The target was AglP, a hexuronic acid methyltransferase from Haloferax volcanii. Its binding site spanned strands, loops and short stretches of helix, mixing charged side chains with nonpolar patches and exposed backbone.

Target sequence: MTIVKKVARLRDWIALKTGAIRSPMIAEVSGYAARFTVQSVEEIWRIRDLRGEQDVIRLLLEEAEEDDVLWDVGSNIGTHACICSTKANVFAFEPNPDTFDRLTENSDRAPGTVIPLRYGLSSSSGDISFEPSPIAANGTHKVSTEGSMTIKTISGDELVESGEVPKPNVVKVDVEGHELEVLKGMTNALQSVNFVIVEIHAGVDPKDVTKLLSEAKLSTEITKLNRDEDFVIGRRQND

Starting minibinder, 80 residues: MTPKEKFIAKLKELRRVHEKAVKRNKRKIRRTIRAIKKAGGEEAAKLARFLRSVMFNLENANEFYRLQVNNAIDDYLAAV

Structure prediction before any mutation:
């Protein structure tokens, strides 16, 4: 972390602790806005800068029709979910209990429908262990069988079949290396999807993701969206 | 743009977005009421809970509009 970033972090930490940060904070993309309470410097920076998510949110807003069902898989504190709720009905999946509490608070203040669900989407139901990241600014968690924290998993198709969530029209997937299992668990739900964007993390081959999306008859592309990570986009062709 | 021009442009955009949010939520309310009339038992209860959430979303949209307008006013007054 550079000296400039260290000074900015201290400034924002002091502002948070003294109450000088005005709550709620507002984030806006393409004229769609939402408000967020913030409890950490990481949350302040996530909302202030959107951490480079502007293009993802813009694509979601462009591709969604009014009142579409949007699945926000790996929703974190609800940045994408709450902003997109001005247009779509959002179902937001976040398995980490502490992060889920933050998602729920922001969902309750959203300008439209955001339904938070504390599940990790996967190919099957179960419990998965992971180690919480010790680096607060990173916030990343890796799925493992030997971690110190357990999350609940379920397949998207089970959730649709039980009636707990409706089939999606638009999907965002941002899960730390679990992208393939998410998609494998929603092969039926993918049939109603017109647009999906998947952020690719280390250990996942984007070609495996394009293969799964092509099996759902989506045309695919791999792109960077001005970031270091690869994204796989799937679109349904008309006729 | 001058501070005044920026302020007026912001107010126009805020009103446009708010009017769309209100129309969307009112449409959901009407559709949900119609669905409740046709439903029975547990499905009607699920729809009633959904109606409550849509009412909450409408209140949130109105409160958010007020917050955004007040922020735009404060920004304008600070610029003059």
């Amino acid at each position: 972390m550079t000296i400039v970033k260290k000074v900015a972090r201290l400034r924002d930490w002091i502002a948070l602790k003294t109450g000088a940060i005005r709550s709620p904070m507002i984030a806006e993309v393409s004229g769609y806005a939402a408000r967020f309470t913030v409890q950490s410097v990481e949350e302040i920076w996530r909302i202030r800068d959107l951490r480079g998510e502007q293009d993802v949110i813009r694509l979601l807003l462009e591709e969604a029709e009014e009142d579409d069902v949007l699945w926000d898989v790996g929703s974190n504190i609800g940045t994408h979910a709450c902003i997109c709720s001005t247009k779509a009905n959002v179902f937001a999946f976040e398995p980490n209990p502490d992060t889920f509490d933050r998602l729920t608070e922001n969902s309750d203040r959203a300008p439209g429908t955001v339904i938070p669900l504390r599940y990790g989407l996967s190919s099957s139901s179960g419990d998965i262990s992971f180690e919480p990241s010790p680096i607060a600014a990173n916030g990343t968690h890796k799925v493992s069988t030997e971690g110190s924290m357990t999350i609940k998993t379920i397949s998207g198709d089970e959730l649709v079949e039980s009636g707990e969530v409706p089939k999606p029209n638009v999907v965002k997937v941002d899960v730390e290396g679990h992208e393939l299992e998410v998609l494998k668990g929603m092969t039926n739900a993918l049939q109603s999807v017109n647009f999906v964007i998947v952020e690719i993390h280390a250990g996942v081959d984007p070609k495996d993701v394009t293969k799964l999306l092509s099996e759902a008859k989506l045309s695919t592309e791999i792109t960077k969206l001005n970031r270091d990570e690869d994204f796989v986009i799937g679109r349904r062709q008309n006729d | 743009m001058t501070p005044k021009e920026k302020f007026i442009a912001k107010l126009k955009e805020l009103r446009r977005v708010h009017e769309k949010a209100v129309k969307r939520n009112k449409r959901k309310i009407r559709r949900t009421i119609r669905a409740i009339k046709k439903a029975g038992g547990e499905e009607a209860a699920k729809l009633a809970r959904f109606l409550r959430s849509v009412m909450f979303n409408l209140e949130n949209a109105n409160e958010f509009y007020r917050l955004q307008v007040n922020n735009a006013i404060d920004d304008y007054l600070a610029a003059v």

All structures and binding outcomes were computational predictions, and none came from an assay.

Initially, Arg24, Arg27 and Arg31 on binder helix 1 formed salt bridges with target Asp67, while binder Lys10 paired with target Glu28. Helix 2 lay against target Asp108 to Thr113 and the strand residues around Arg35. Each variant was compared with the working design, the best one up to that point.

## Variant 1: N57K/N70E

The predicted effect of N57K/N70E on binding was a reduction. On binder helix 2, Asn57 had touched target Gly112 and hydrogen-bonded to Thr113, whereas binder Asn70 had no steady partner. The variant could not be placed reliably. Lysine may have suited that loop poorly, but the changes were not separated.

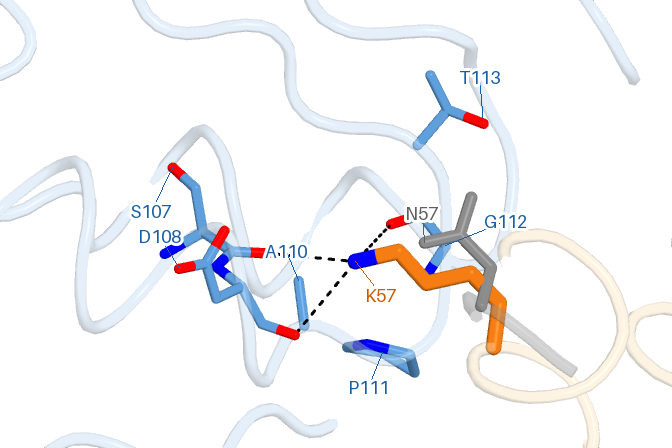
N57K beside target Ala110 to Thr113, with the old side chain gray, the new one orange and target residues blue. The close-ups each come from a single predicted structure, whose polar contacts are dashed; a bond that most other predictions lack is treated as absent in the text.

## Variant 2: R31H

For R31H, the computed strength of binding shrank. Binder Arg31 had formed a salt bridge with target Asp67, and without it the binding arrangement became uncertain. Histidine, shorter and mostly uncharged, probably could not sustain that pairing.

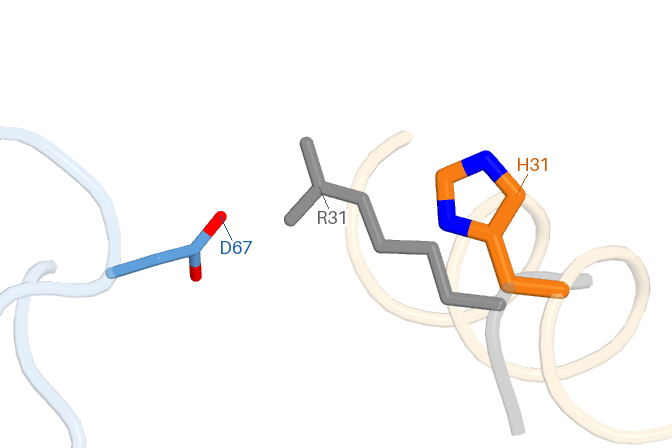
R31H with target Asp67.

## Variant 3: R24F/K28H

Modelled binding for R24F/K28H seemed weaker than for the working design. Besides pairing with target Asp67, binder Arg24 had hydrogen-bonded to target Asn89 and the backbone of Ser85, Lys87 and Ala88. Binder Lys28 had bonded to target Asn89 and Thr113. No dependable pose emerged, plausibly because the two rings could not reproduce this polar network.

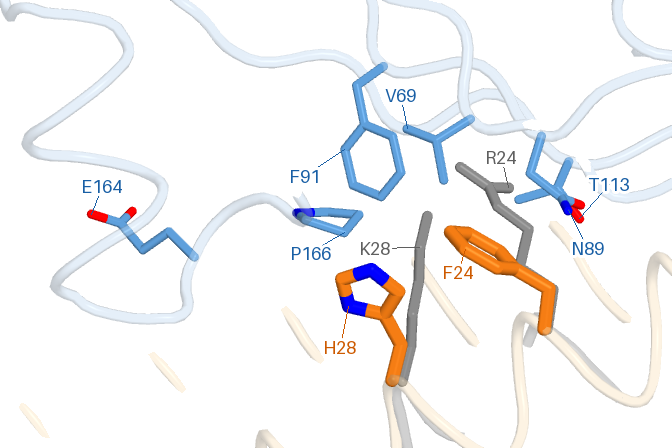
R24F/K28H, with the old binder overlaid on the new pose, near target Asn89, Phe91 and Thr113.

## Variant 4: K23R/F56K

Against the working design, K23R/F56K won slightly on predicted binding and was carried forward. Binder Phe56 had lacked a steady contact, while Lys56 formed a salt bridge with target Asp108. Binder Leu67 also gained contact with target Arg35. Neither residue at binder position 23 engaged the target steadily, so the new charge pair was a plausible cause, though it was not tested alone.

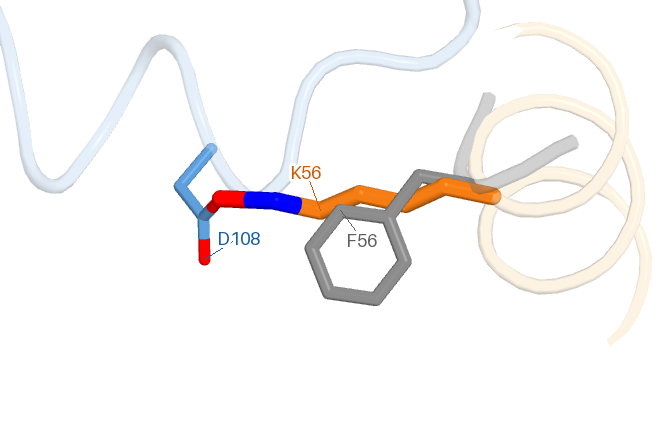
F56K with target Asp108.

## Variant 5: E63D/F64W

The computed effect of E63D/F64W was a large reduction in binding. Binder Glu63 had paired with target Arg35, and binder Phe64 had rested against target Ile26 and Ala33 to Arg35. The variant found no reliable placement. Aspartate's shorter reach, tryptophan's bulk or both may have disturbed the fit along these strands.

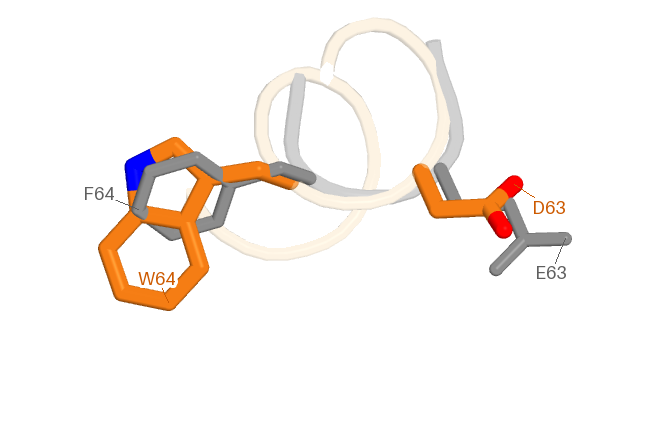
E63D/F64W, with the old binder overlaid on the new pose and no target residue near enough to draw.

## Variant 6: N57M

With N57M, predicted binding strength persisted, and the change was not kept. Methionine gave up the hydrogen bond to target Thr113 but lay against both Gly112 and Thr113, so nonpolar contact may have offset the loss.

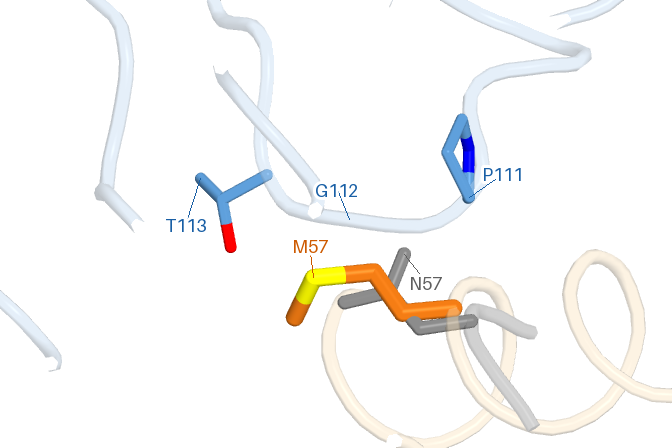
N57M with target Pro111, Gly112 and Thr113.

## Variant 7: N60L/E63Y

Modelled binding for N60L/E63Y seemed far weaker than for the working design. Binder Asn60 had hydrogen-bonded to the backbone of target Asp108 and Ala110, and binder Glu63 had paired with target Arg35. Leucine lacks the amide and tyrosine the charge, so either loss could have contributed. The new pose was too uncertain to interpret.

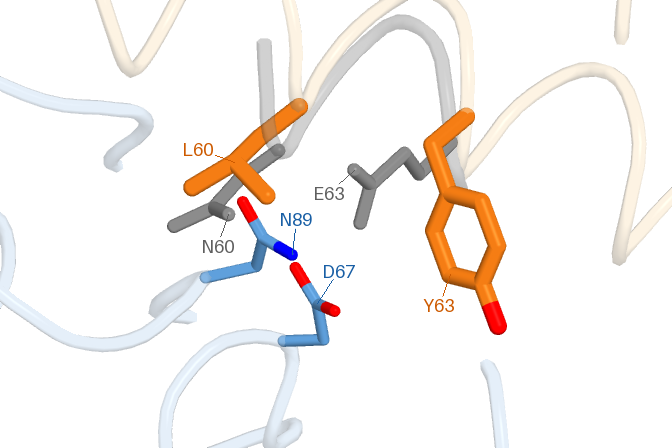
N60L/E63Y, with the old binder overlaid on the new pose, near target Asp67 and Asn89.

## Variant 8: L67I

L67I roughly tied with the working design on predicted binding and was not adopted. Binder Leu67 had contacted target Pro24, Ile26 and Arg35, whereas isoleucine only grazed the last two. Helix 2 also lost its contacts with target Arg22, while helix 1 gained others at target Gly31, perhaps in compensation.

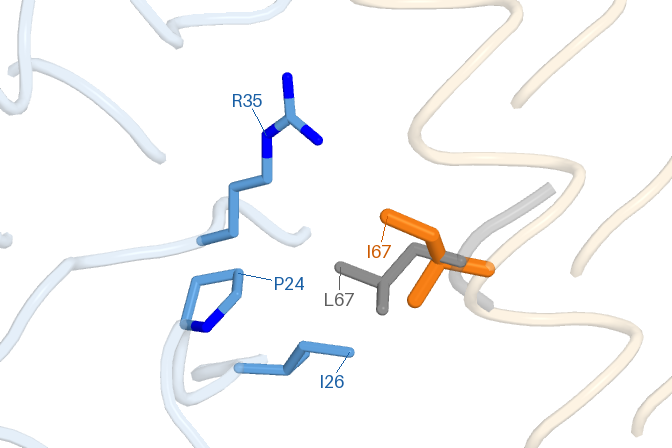
L67I with target Pro24, Ile26 and Arg35.

## Variant 9: L67W/N71A

The expected effect of L67W/N71A on binding was a reduction. Binder Leu67 had sat against target Pro24, Ile26 and Arg35, and binder Asn71 against target Arg22. With no trustworthy model of the new complex, crowding by tryptophan and loss of contact through alanine both remained possible.

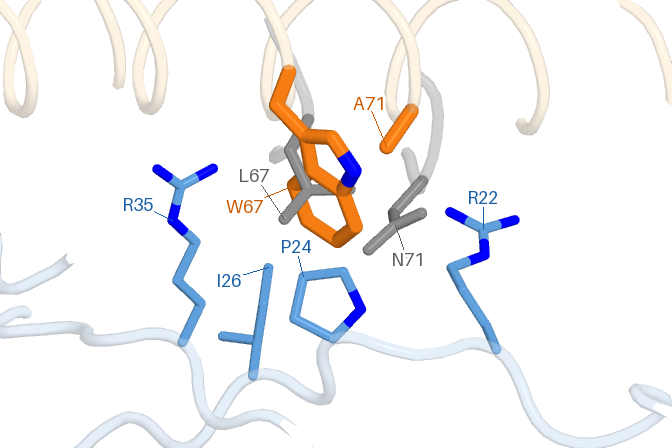
L67W/N71A with target Arg22, Pro24, Ile26 and Arg35.

## Variant 10: N60I

For N60I, computed binding strength shrank sharply. The change removed the binder amide that bonded to the backbone of target Asp108 and Ala110, and no pose was convincing. Isoleucine's side chain cannot form hydrogen bonds, and its branched shape may also have fitted poorly.

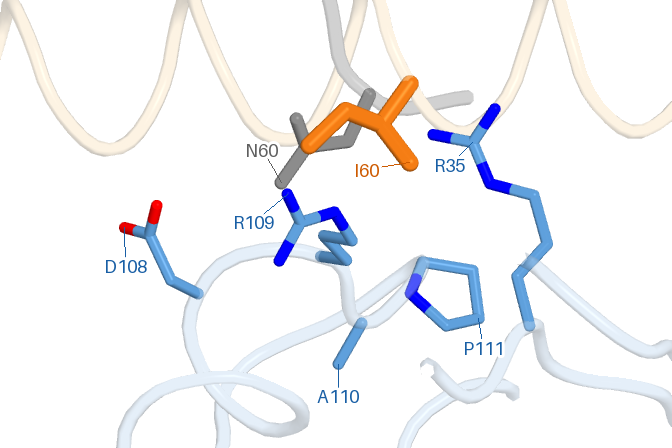
N60I with target Arg35 and Asp108 to Pro111.

## Variant 11: F64I

Predicted binding for F64I seemed far stronger, and this variant became the working design. Isoleucine kept contact with target Ala33 and Arg35, left Ile26 and Ala34, and reached Pro111. On helix 1, binder Glu13 and Val17 met target Gly31, and Val17 also met target Tyr32.

The smaller side chain may have let both helices seat better. The gain came even though binder Asn57 lost its hydrogen bond to target Thr113, binder Glu63 its salt bridge to target Arg35, and binder Leu67 its contact with target Pro24.

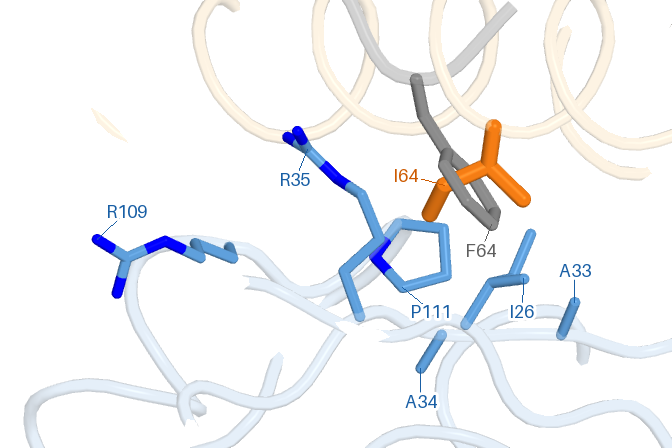
F64I with target Ile26, Ala33, Arg35 and Pro111.

## Variant 12: E13Q

Against the working design, E13Q about tied on computed binding and was set aside. Binder Glu13 had touched target Ser30 and Gly31, close to the like charge of Glu28. Glutamine removed that repulsion and hydrogen-bonded to the Ser30 backbone. These local contacts did not explain the lack of gain.

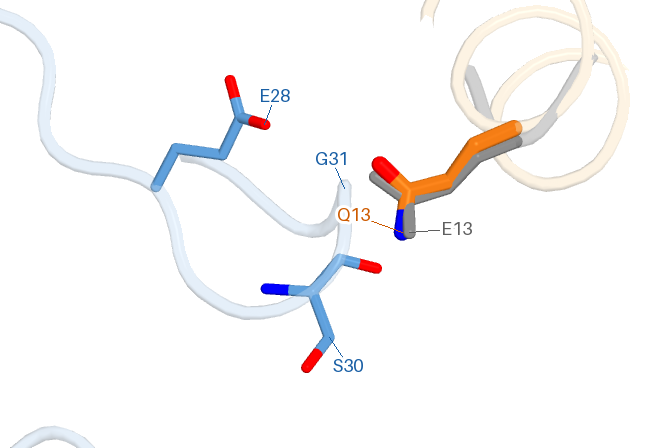
E13Q with target Glu28, Ser30 and Gly31.

## Variant 13: L67I

The predicted effect of L67I, now alongside Ile64, was neutral, and leucine stayed. Here binder Leu67 only brushed target Ile26 and Arg35, while isoleucine made fuller contact. Together with variant 8, this suggested that small packing differences at this position mattered little.

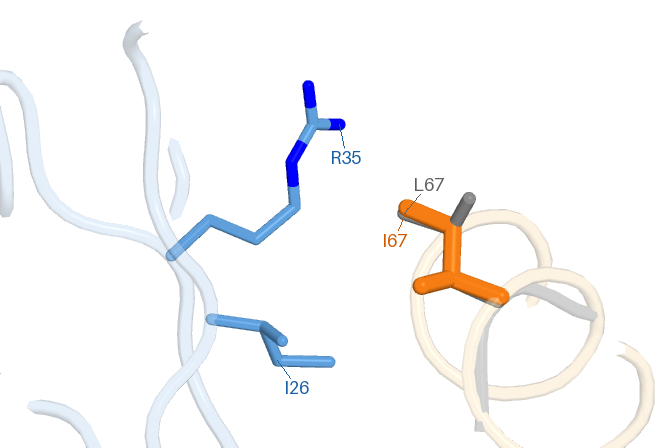
L67I with target Ile26 and Arg35.

## Variant 14: E13L/N60W

For E13L/N60W, modelled binding strength held, and neither change was retained. Binder Leu13 still touched target Gly31, without the repulsion from Glu28. Binder Trp60 lost the backbone bond to target Ala110 but kept one to Asp108 and lay against Arg35 and Arg109. Unlike leucine or isoleucine, tryptophan has a side-chain hydrogen-bond donor, which may explain the tolerance, although compensation by Leu13 was not excluded.

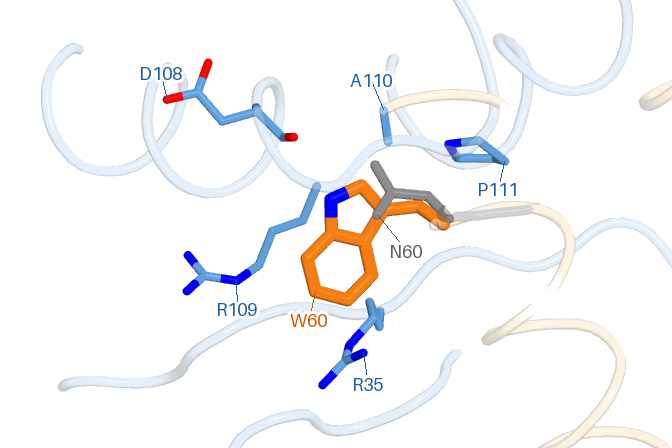
N60W with target Arg35, Asp108 and Arg109.

## Variant 15: N57L/E63Q

Computed binding for N57L/E63Q seemed far weaker than for the working design. Binder Asn57 had by now formed hydrogen bonds to the backbone of target Ala110 and Gly112, while binder Glu63 scarcely reached target Arg35. The variant could not be positioned with confidence. Losing those bonds was a plausible cause, as was removing a negative charge near Arg35.

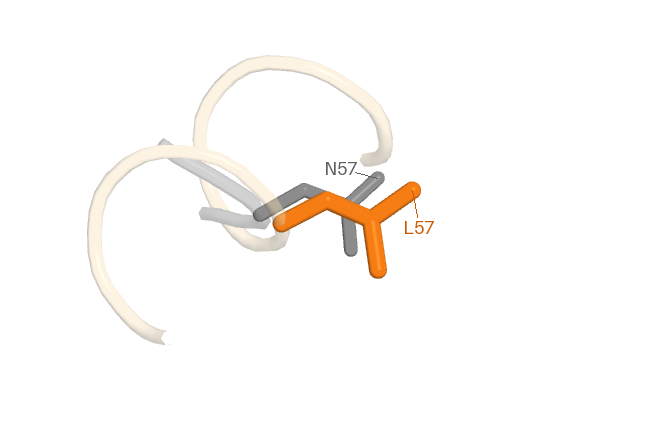
N57L, with the old binder overlaid on the new pose and no target residue near enough to draw.

## Variant 16: K20L

K20L won on predicted binding and entered the working design. Binder Lys20 on helix 1 had only skimmed target Glu66, whereas leucine nestled against Glu66, Thr86 and Lys87. Binder Arg23 also gained a salt bridge to target Glu66, though binder Lys56 lost its packing against target Asp108. Leucine probably suited the nonpolar portions of its polar neighbours.

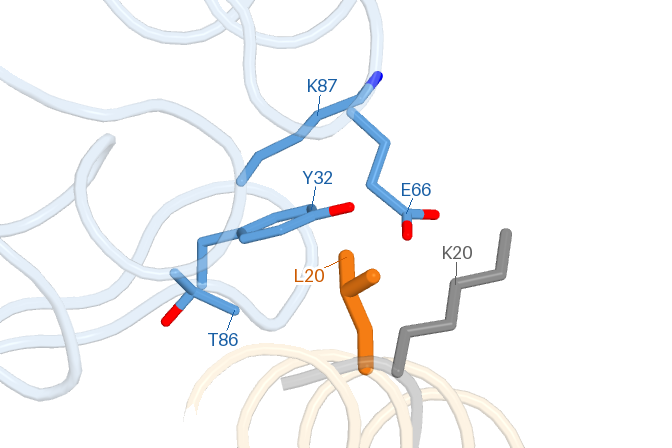
K20L with target Tyr32, Glu66, Thr86 and Lys87.

## Variant 17: A61V

The computed effect of A61V on binding was neutral, so alanine remained. Both residues touched target Pro111 from helix 2, and the larger valine found no additional partner.

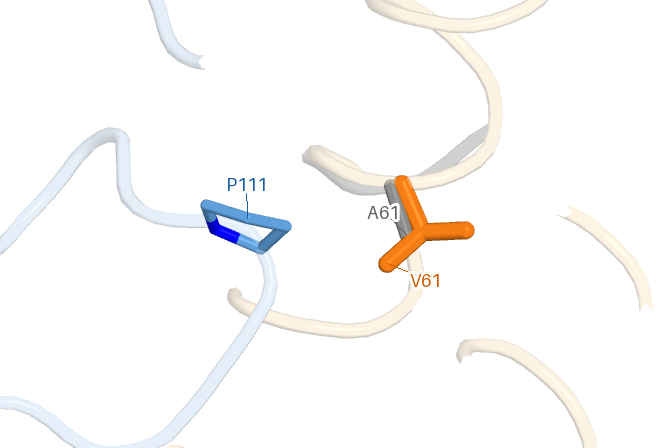
A61V with target Pro111.

## Overall design and target preferences

The best design was variant 16, which carried K20L/K23R/F56K/F64I and was predicted to bind far better than the start, with a confidently modelled interface.

Final sequence: MTPKEKFIAKLKELRRVHELAVRRNKRKIRRTIRAIKKAGGEEAAKLARFLRSVMKNLENANEIYRLQVNNAIDDYLAAV

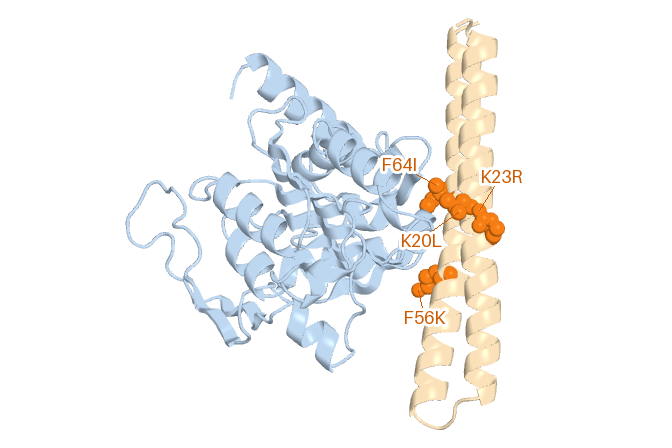
The final complex, with the target pale blue, the binder pale orange and side chains that differ from the start as orange spheres.

On helix 1, the predictions favored long, positively charged side chains facing target Glu66 and Asp67. Binder Arg24 sat at the centre of this network, supported by Arg23 and Arg27, while binder Lys28 hydrogen-bonded to target Asn89 and Thr113. Beside them, leucine was preferred to lysine at binder position 20.

On helix 2, they favored a compact nonpolar residue, isoleucine, at position 64 against target Ala33, Arg35 and Pro111. Asparagines at binder positions 57 and 60 suited the exposed target backbone from Asp108 to Gly112, although Met57 and Trp60 were each tolerated in one setting. Binder positions 13, 61 and 67 accepted modest changes without benefit.

The predictions argued against histidine at binder position 31 and against branched nonpolar residues at 60. They also disfavored replacing Arg24 and Lys28, placing lysine or leucine at 57, introducing tryptophan at 64 or 67, and altering Glu63, although all of that evidence came from paired changes.